# Nanobody mutants against a DUF943 family protein

The target is a DUF943 family protein from Enterobacterales.

Target sequence: MLLAFLMSMLAFWWSLRSVEIVAVHHKNEFSAVLVHHFPITDKGKIDWWIKNKDRLKNEYKIPNPASDGFFSITFWDFGDGYKEAGKYDRRCFDDMPTKKKCIEKTRNLLCQMKEMVIHHL

Starting nanobody, numbered sequentially from its first residue: QVQLVESGGGLVQAGGSLRLSCVVSGSVPYPIFMGWYRQAPGKQRELVAAIFYNDDTDYVDSVKGRFTISKDNAKKTVYLQMNSLKPEDTADYFCNLFAFDGGFKNVWGQGTQVTVSS

Predicted structure:
């Protein structure tokens, strides 16, 4: 009884954390969105997207479709911040003037959204 | 609106030291890093040192081990301690804020001159 109540309270507090957008890196129709507190479940990701897609369009200019309608949006956990390129597999951003301009690829890619008109999944 | 005001430049002999200060006023949403750029006559402006929100630092190779960037959040101030100065360090030094606010933005200070005589 008490343990189940405490677990429910912890889950409730966890769900109150808001998604924070740290930065958006654009390269044409490709956008990388660096975030904190992104939803863990697929339902949470979809619910967040539906709620926020107009804000993403208006404030961050994403998606940015190519002339054929293709776009790609990736969401990345920002984690410990930007790191240098190195022997580890990292995603690097050329719109940064610093040597620390990369994020870890492993475990930090949270989801990818593409133009999904039709196909396949 | 954010303003950056530099101070601490001057004339110093080679081997000497200077400490540059940059005072930040105004509201700063989502800073990515603050830093120091320098520009010598006839050259492009170059990033010298940066300090990120998480206190990580980044230096151009020519100043590693001689220059140290630091910050004091209570005073809203960023410092560049410049030791073992060389004539090649002679330049205008500019404080910079690199932030994200719907897109990447740069804020610049007015600059402070550092002259290193041999």
């Amino acid at each position: 009884m008490l343990l189940a109540f405490l677990m429910s309270m912890l889950a409730f507090w966890w769900s109150l954390r808001s998604v924070e957008i740290v930065a958006v890196h654009h390269k044409n129709e490709f956008s990388a969105v660096l975030v904190h507190h992104f939803p863990i479940t697929d339902k949470g990701k979809i619910d967040w997207w539906i709620k926020n897609k107009d804000r993403l369009k208006n404030e961050y200019k994403i998606p940015n479709p190519a002339s054929d309608g293709f776009f790609s949006i990736t969401f990345w956990d920002f984690g410990d911040g930007y790191k240098e390129a190195g022997k580890y597999d990292r995603r690097c951003f050329d719109d940064m003037p610093t040597k620390k301009k990369c994020i870890e690829k492993t475990r930090n890619l949270l989801c990818q959204m593409k133009e999904m008109v039709i196909h396949h999944l | 609106q954010v303003q950056l005001v530099e101070s601490g430049g001057g004339l110093v002999q080679a081997g000497g030291s200077l400490r540059l200060s940059c005072v930040v006023s105004g509201s700063v949403p989502y800073p990515i890093f603050m830093g120091w750029y320098r520009q010598a006559p006839g050259k492009q402006r170059e990033l010298v040192a940066a300090i990120f929100y998480n206190d990580d630092t980044d230096y151009v190779d020519s100043v590693k081990g001689r220059f140290t960037i630091s910050k004091d959040n209570a005073k809203k101030t960023v410092y560049l301690q410049m030791n073992s100065l060389k004539p090649e360090d002679t330049a205008d030094y500019f404080c910079n804020l690199f932030a994200f606010d719907g897109g990447f933005k740069n804020v610049w200070g007015q600059g402070t001159q550092v002259t290193v005589s041999s």

Every structure and every binding outcome on this page was computed by a model; nothing was measured in the laboratory.

## 1. Phe33 to Ser with Phe52 to Tyr

This mutant carried two substitutions in the starting nanobody. Phe33, in CDR1, lay against the target's Pro97 and Thr98. Phe52, in CDR2, sat against the target's Tyr82, Thr98 and Lys100. Ser is small and polar, while Tyr keeps the aromatic ring and adds a hydroxyl.

Predicted binding was greatly reduced, and the starting design remained the running best. The model reached no reliable placement for the mutant, so its new contacts cannot be described. Both substitutions added polarity where bare aromatic rings had met the target, which may be why the pair failed, but this mutant cannot divide the loss between them.

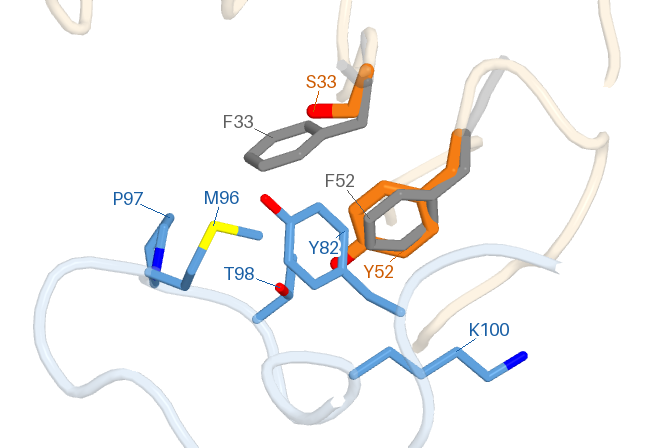
Close-up of Phe33 to Ser and Phe52 to Tyr laid onto the earlier pose, with old side chains in gray, new ones in orange and target residues Tyr82, Met96, Pro97, Thr98 and Lys100 in blue. Each close-up shows one of several predicted models, with close polar atoms joined by dashes; only those that persist from model to model count as bonds in the text.

## 2. Asp55 to Gly

Asp55 is in CDR2, close in sequence to Phe52, but it held no lasting contact with the target. The substitution removed its negatively charged side chain altogether.

The change was predicted to be beneficial, and the mutant became the running best. Gly55 made no lasting contact either, so the contacts do not explain the gain. An indirect effect on the loop or on the local charge is possible.

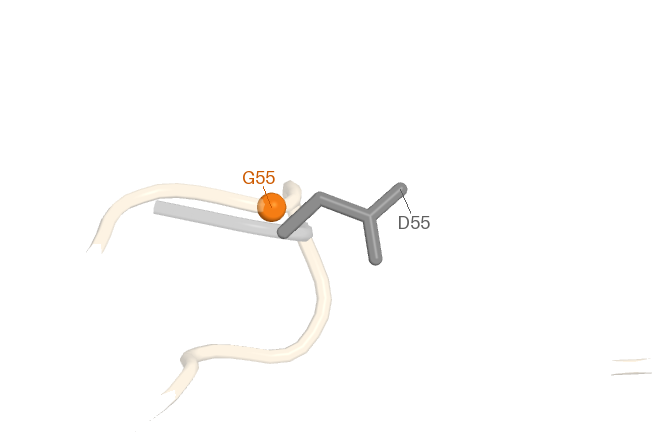
Close-up of Asp55 to Gly, with no target residue close enough to be drawn.

## 3. Ile32 to Val

From here on, the running best carried Gly55. Its Ile32, in CDR1, rested against the target's Tyr82. Val is also hydrophobic and branched, but one carbon shorter.

The substitution was expected to reduce affinity, so Ile32 was kept. Val32 still touched Tyr82. The likely reason is size: a smaller side chain offers less hydrophobic surface to the tyrosine.

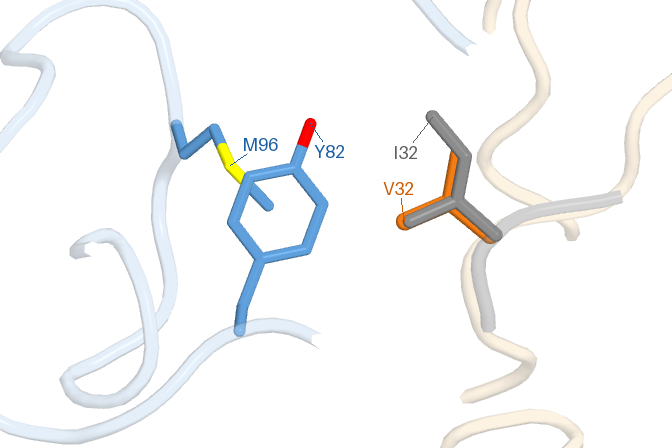
Close-up of Ile32 to Val, with target residues Tyr82 and Met96.

## 4. Phe52 to Tyr

This mutant made the CDR2 substitution alone, with Phe33 left in place. Phe52 was in contact with the target's Tyr82, Thr98 and Lys100, and the only chemical difference was the added hydroxyl.

A large predicted loss followed, and the running best was unchanged. Again the model gave no trustworthy placement, so there are no new contacts to compare. Phe52 to Tyr was therefore enough by itself to cause a severe predicted loss. The extra polar group was probably poorly accommodated in this contact.

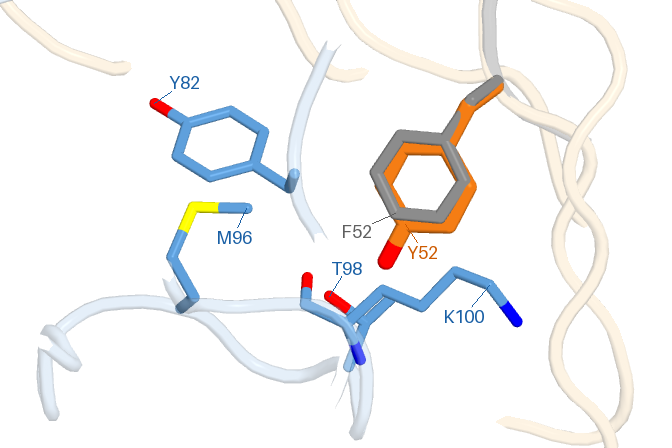
Close-up of Phe52 to Tyr laid onto the earlier pose, with target residues Tyr82, Met96, Thr98 and Lys100.

## 5. Phe100 to Leu

Phe100, in CDR3, sat against Ala23 and Val24 on a target strand and Tyr60 on a helix. Leu kept the hydrophobic character but not the aromatic ring.

The mutant was predicted to diminish binding, and Phe100 was retained. Leu100 touched the same three residues. Elsewhere, Asp58 gained a contact with Lys100 of the target, while Ile32 lost Tyr82, Asp56 lost Lys100 and Phe104 lost Ala23. Losing the ring beside Tyr60 may have weakened the contact, with those wider losses adding to the effect.

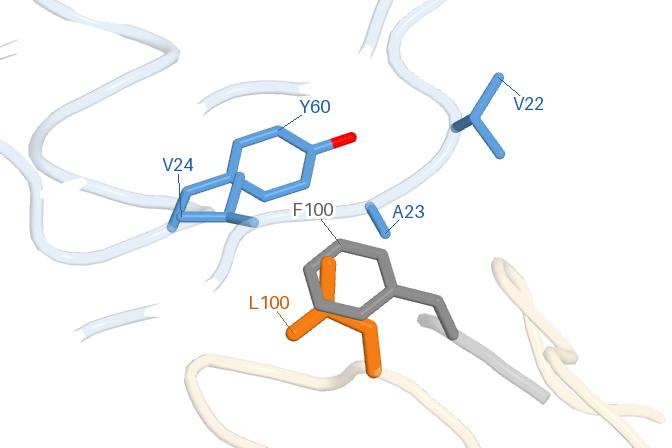
Close-up of Phe100 to Leu, with target residues Val22, Ala23, Val24 and Tyr60.

## 6. Asp56 to Arg

In the running best, Asp56 of CDR2 lay against the target's Lys100. The substitution replaced a short, negatively charged side chain with a long, positively charged one.

Predicted binding was much reduced, and the mutant was not carried forward. The nanobody took up a different pose, in which Arg56 had no lasting contact with the target. Repulsion between Arg and Lys100, both positive, is a plausible cause.

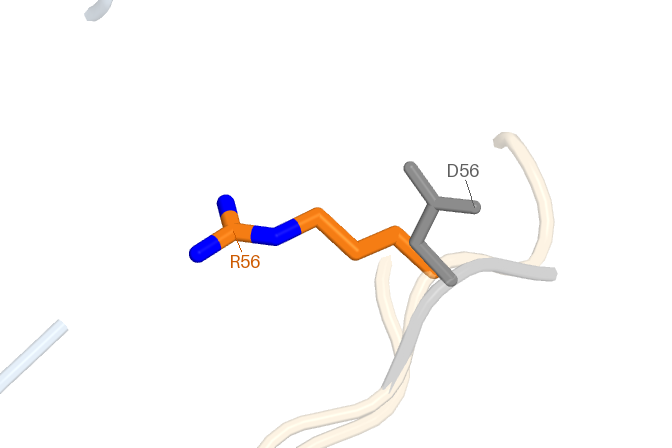
Close-up of Asp56 to Arg with the old binder laid onto the new pose, and no target residue close enough to be drawn.

## 7. Phe98 to Ser

Phe98, in CDR3, covered Met96 and Pro97 in a target loop. Ser is much smaller and polar.

The substitution was predicted to be strongly deleterious, leaving the running best as it was. Ser98 held no lasting contact, and two other contacts disappeared: Asp56 with Lys100, and Phe104 with Ala23. Ser was probably too small and too polar to replace the ring against Met96 and Pro97.

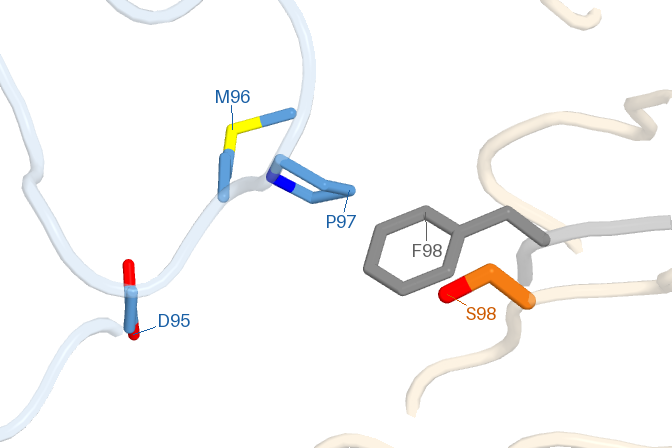
Close-up of Phe98 to Ser, with target residues Asp95, Met96 and Pro97.

## 8. Asp56 to Glu

Here Asp56, in contact with the target's Lys100, was replaced by Glu. The negative charge stayed, on a side chain one carbon longer.

Predicted binding was reduced, and Asp56 stayed in the running best. Yet Glu56 formed salt bridges with the target's Lys83 and Lys100, which would normally look favorable. The contacts do not explain this result; it shows only that additional salt bridges did not guarantee a predicted gain.

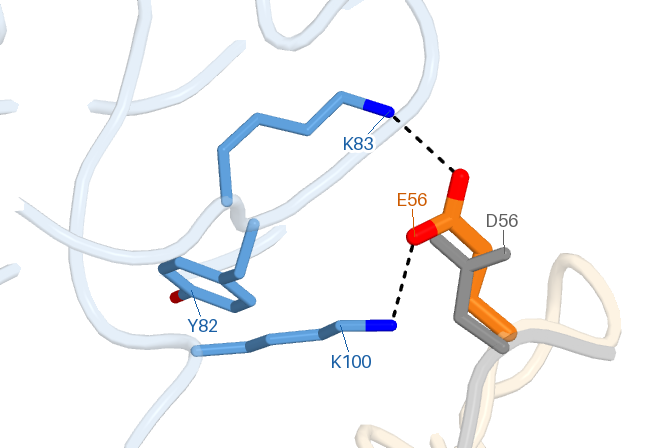
Close-up of Asp56 to Glu, with target residues Tyr82, Lys83 and Lys100.

## 9. Phe98 to Ile

This substitution returned to Phe98 and its contact with the target's Met96 and Pro97. Unlike Ser, Ile is hydrophobic and fairly bulky, but it has no aromatic ring.

The outcome was another large predicted loss, and Phe98 was kept. No dependable placement emerged, so Ile98 cannot be assigned any contacts. Since both a polar and a hydrophobic replacement did badly here, the aromatic ring itself probably matters.

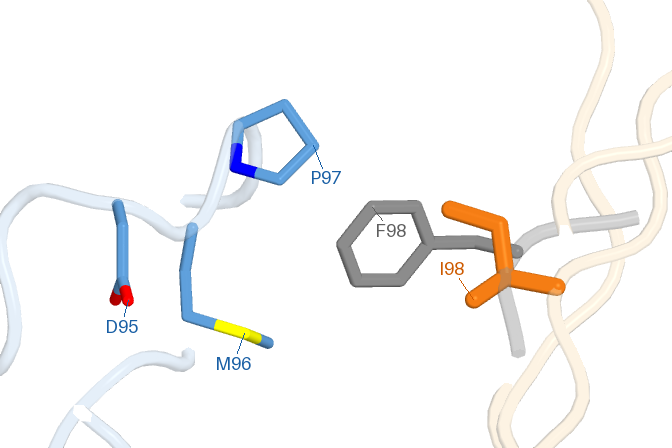
Close-up of Phe98 to Ile laid onto the earlier pose, with target residues Asp95, Met96 and Pro97.

## 10. Asp58 to Ser

Asp58, in CDR2, had mixed surroundings. Its side chain hydrogen-bonded to the backbone of the target's Lys99 and Lys100 and lay against Lys99, but its negative charge was also close to that of Glu84. Ser is smaller and uncharged.

The mutant was expected to bind less well, so Asp58 remained. Ser58 only grazed Thr98, Lys99 and Lys100. The nearby backbone hydrogen bond from Tyr59 to Lys99 was lost, while Phe104 gained a contact with Met96. Removing the like charge near Glu84 evidently did not make up for what was lost, probably the hydrogen bonds and the attraction to the lysines.

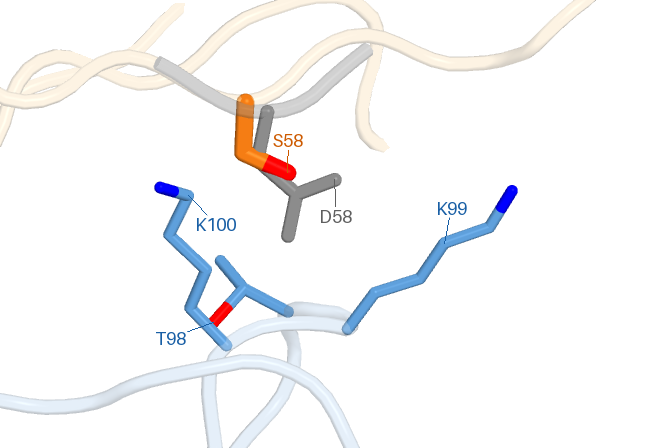
Close-up of Asp58 to Ser, with target residues Thr98, Lys99 and Lys100.

## 11. Gly102 to Ser

Gly102, in CDR3, made only marginal contact with the target's Glu59 and Tyr60, both on a helix. Ser added a small polar side chain.

This substitution was predicted to boost binding and was carried forward into the running best. Ser102 made the same marginal contact with the same two residues, so the contacts do not account for the gain. A small polar group is at least compatible with a site beside Glu59 and Tyr60.

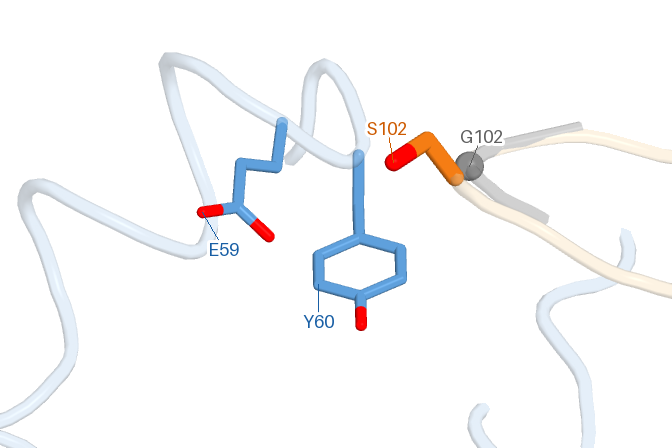
Close-up of Gly102 to Ser, with target residues Glu59 and Tyr60.

## 12. Tyr53 to Ser with Ala99 to Leu

The running best now held Gly55 and Ser102. Two more substitutions were made together: Tyr53 to Ser in CDR2, trading a large aromatic side chain for a small polar one, and Ala99 to Leu in CDR3, adding hydrophobic bulk. Neither original residue had a lasting contact with the target.

The pair gave a predicted gain, and this mutant became the running best. Ser53 and Leu99 also made no lasting contact. The benefit may have come from changes within the nanobody, but neither substitution was tried alone, so neither can be credited.

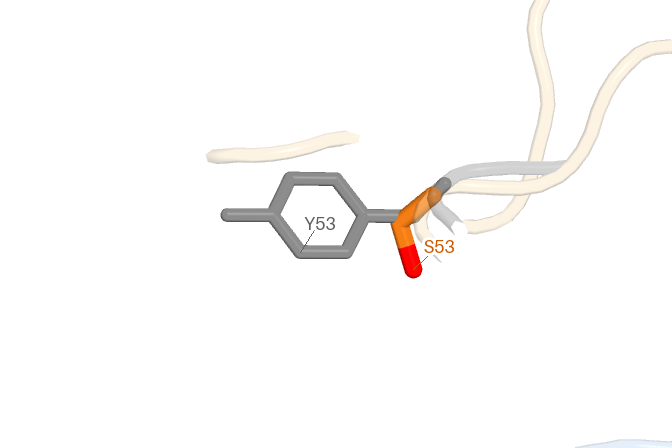
Close-up of Tyr53 to Ser, with no target residue close enough to be drawn.

## 13. Tyr59 to Leu

Tyr59, at the end of CDR2, contributed a hydrogen bond from its own backbone to the target's Lys99. The substitution exchanged its aromatic side chain for a smaller, aliphatic one.

Predicted binding was essentially unchanged, and Tyr59 stayed in the running best. Leu59 kept the backbone hydrogen bond to Lys99. That fits a neutral result, because the recorded interaction did not depend on the side chain.

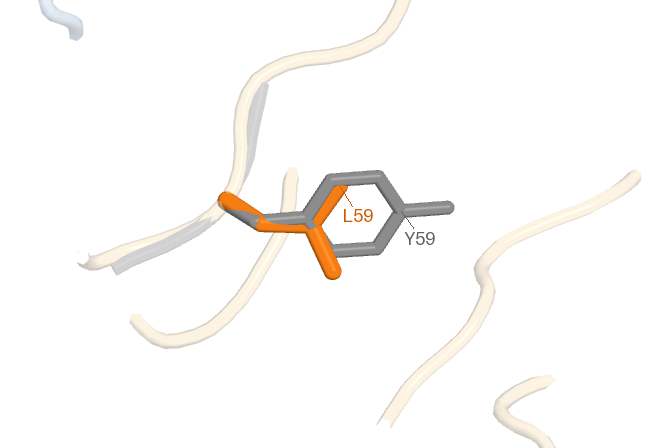
Close-up of Tyr59 to Leu, with no target residue close enough to be drawn.

## 14. Asp56 to Ala with Asp58 to Thr

Both substitutions removed a negative charge from CDR2. Asp56 touched the target's Lys100. Asp58 hydrogen-bonded to the backbone of Lys99 and Lys100 and lay against Lys99, with Glu84 nearby.

The double mutant was predicted to be deleterious, and both aspartates were retained. Ala56 still touched Lys100, and Thr58 met Thr98 and Lys100. Tyr30 gained Glu20 and Phe104 gained Met96, but the backbone hydrogen bonds from Thr57 to Lys100 and from Tyr59 to Lys99 were lost. Less attraction to the lysines is a likely factor, though the two contributions cannot be separated.

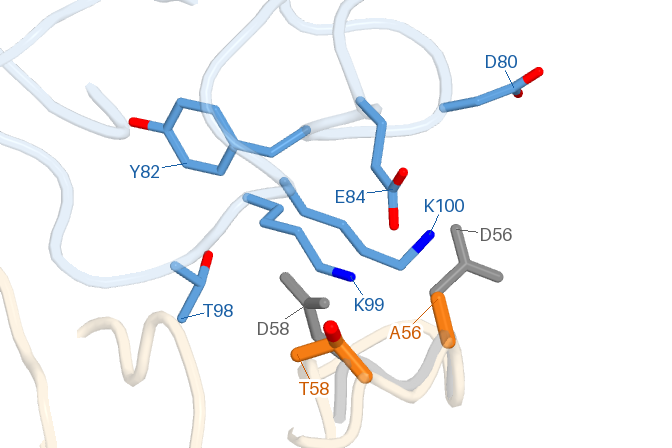
Close-up of Asp56 to Ala and Asp58 to Thr, with target residues Asp80, Tyr82, Glu84, Thr98, Lys99 and Lys100.

## 15. Ala50 to Tyr

Ala50, at the start of CDR2, just reached the target's Thr98. Tyr put a large aromatic side chain in place of a single methyl group.

Predicted binding was severely reduced, and Ala50 was kept. The model could not place this mutant with confidence, leaving no new contacts to interpret. The added bulk was probably too much for the space beside Thr98.

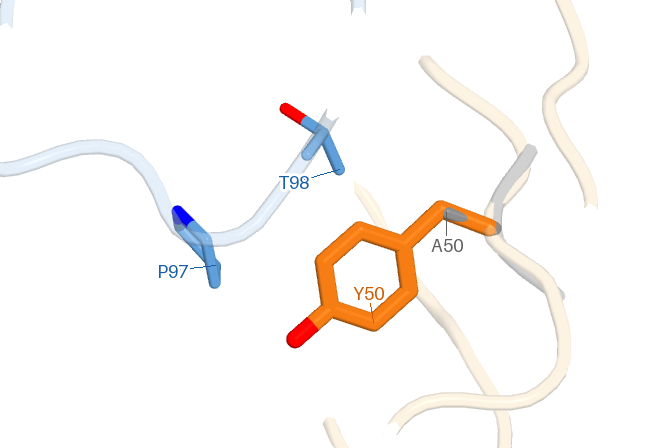
Close-up of Ala50 to Tyr laid onto the earlier pose, with target residues Pro97 and Thr98.

## 16. Phe98 to Asn with Phe104 to Tyr

Two CDR3 residues changed together. Phe98 covered the target's Met96 and Pro97, and Phe104 lay against Ala23 and His25. Asn is polar and lacks a ring, whereas Tyr retains the ring and adds a hydroxyl.

A large predicted loss resulted, and the running best stood. Asn98 had no lasting contact, while Tyr104 made only slight contact with His26 and Asp95. Phe100 also lost Ala23, although Tyr30 gained Tyr60 and Phe52 gained Met96. Losing the ring at position 98 probably contributed, as the earlier Ser and Ile mutants suggest. The effect of Tyr104 remains unresolved.

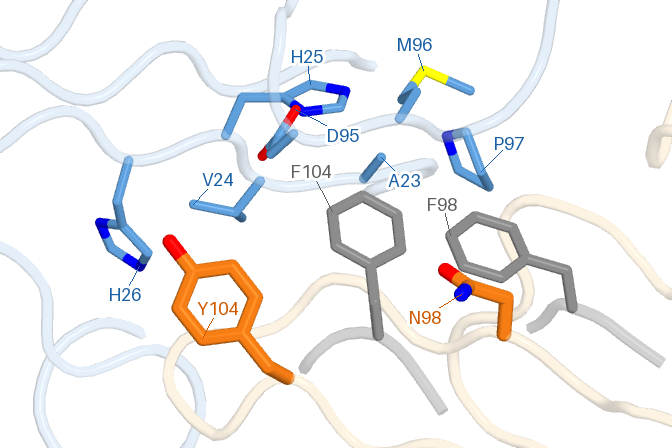
Close-up of Phe98 to Asn and Phe104 to Tyr, with target residues Ala23, Val24, His25, His26, Asp95, Met96 and Pro97.

## 17. Phe104 to Ile

Phe104 was next changed alone. It lay against the target's Ala23 and His25, and Ile offered hydrophobic bulk without aromaticity.

The substitution was predicted to diminish binding, so Phe104 remained. Ile104 touched Asp95 instead of Ala23 and His25, and Phe100 lost Ala23. There were gains too: Ile32 with Ala23, Phe52 with Met96, and Asp58 with Lys100. A hydrophobic side chain beside charged Asp95 is probably a poorer match than the original aromatic contact.

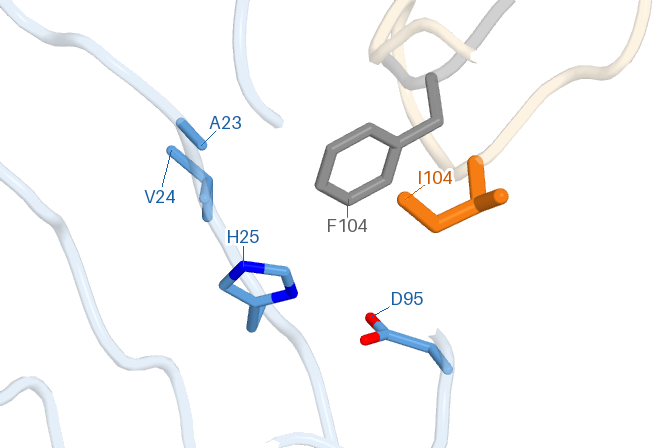
Close-up of Phe104 to Ile, with target residues Ala23, Val24, His25 and Asp95.

## 18. Phe33 to Gln

Phe33, in CDR1, met the target's Pro97 and Thr98. Gln is reasonably long but polar and not aromatic. Here Phe52 was left intact.

The mutant was predicted to bind far less well, and Phe33 was retained. No reliable placement was obtained, so Gln33 has no contacts to report. A polar side chain was probably a poor substitute for the ring beside Pro97.

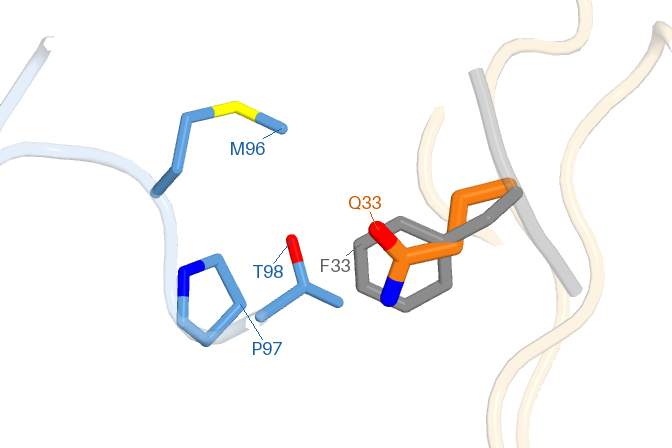
Close-up of Phe33 to Gln laid onto the earlier pose, with target residues Met96, Pro97 and Thr98.

## 19. Ala50 to Gly

This substitution removed the methyl group of Ala50, which made slight contact with the target's Thr98. Gly is smaller and gives the backbone more freedom.

Predicted affinity fell sharply, and the running best was not replaced. The model again found no dependable placement. Added flexibility may have been harmful, but the small contact lost does not obviously explain so large an effect.

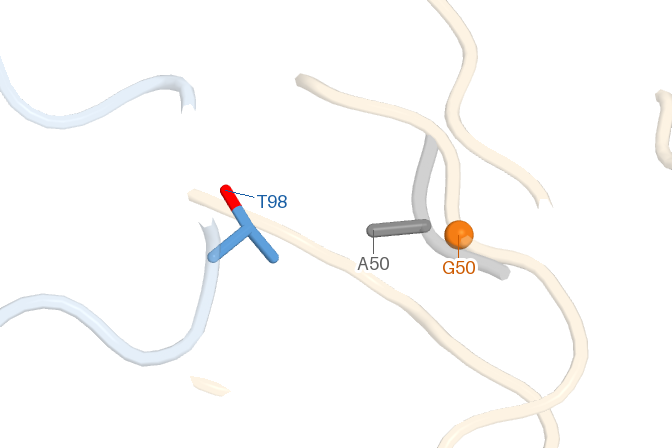
Close-up of Ala50 to Gly, with target residue Thr98.

## Final design

The overall best was the mutant from section 12, which carried Tyr53 to Ser, Asp55 to Gly, Ala99 to Leu and Gly102 to Ser. Its binding was predicted to be far better than that of the starting nanobody, with moderate confidence in the modelled interface.

Final sequence: QVQLVESGGGLVQAGGSLRLSCVVSGSVPYPIFMGWYRQAPGKQRELVAAIFSNGDTDYVDSVKGRFTISKDNAKKTVYLQMNSLKPEDTADYFCNLFLFDSGFKNVWGQGTQVTVSS

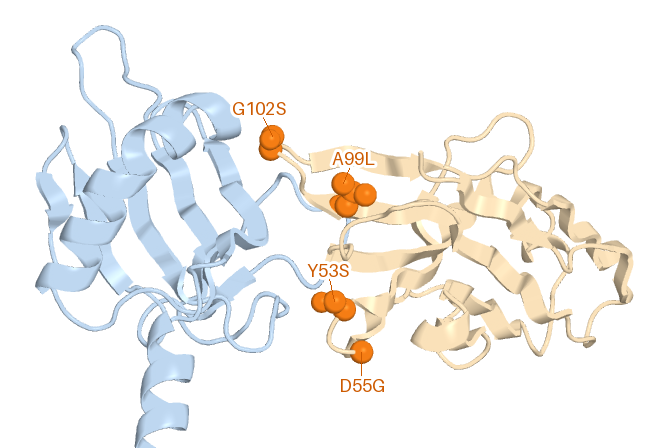
The whole final complex, with the target in pale blue, the binder in pale orange and the side chains that differ from the start as orange spheres.

## What this target wants from a binder

The predictions favor an aromatic, hydrophobic core. Phe98 should stay Phe against the target's Met96 and Pro97: Ser and Ile each brought large predicted losses, as did Asn in a double mutant. Phe52 is equally demanding, since even Tyr was strongly disfavored. At Phe33, polar Ser and Gln should be avoided, although Ser was tested only alongside Tyr52.

Phe100 and Phe104 are best kept aromatic, facing the strand around Ala23; Leu100 and Ile104 were both predicted to be worse. Tyr104 was never tested alone. Ile32 is preferred to the smaller Val against Tyr82. Ala50 seems to need its exact size, with both Tyr and Gly strongly disfavored.

Around the target's Lys99 and Lys100, the predictions favor short acidic side chains. Asp58 outperformed Ser, and also Thr in a double mutant, despite its closeness to Glu84. At position 56, Asp was preferred to Glu, while positively charged Arg was much worse. Position 59 is more forgiving: Leu was neutral, with the backbone hydrogen bond preserved.

The predicted gains came from residues with little or no target contact: Gly55, Ser102, and the pair Ser53 and Leu99, whose separate effects are unknown. The predictions therefore favor preserving the aromatic core and the CDR2 aspartates at 56 and 58, and looking for improvements at the edges of the interface.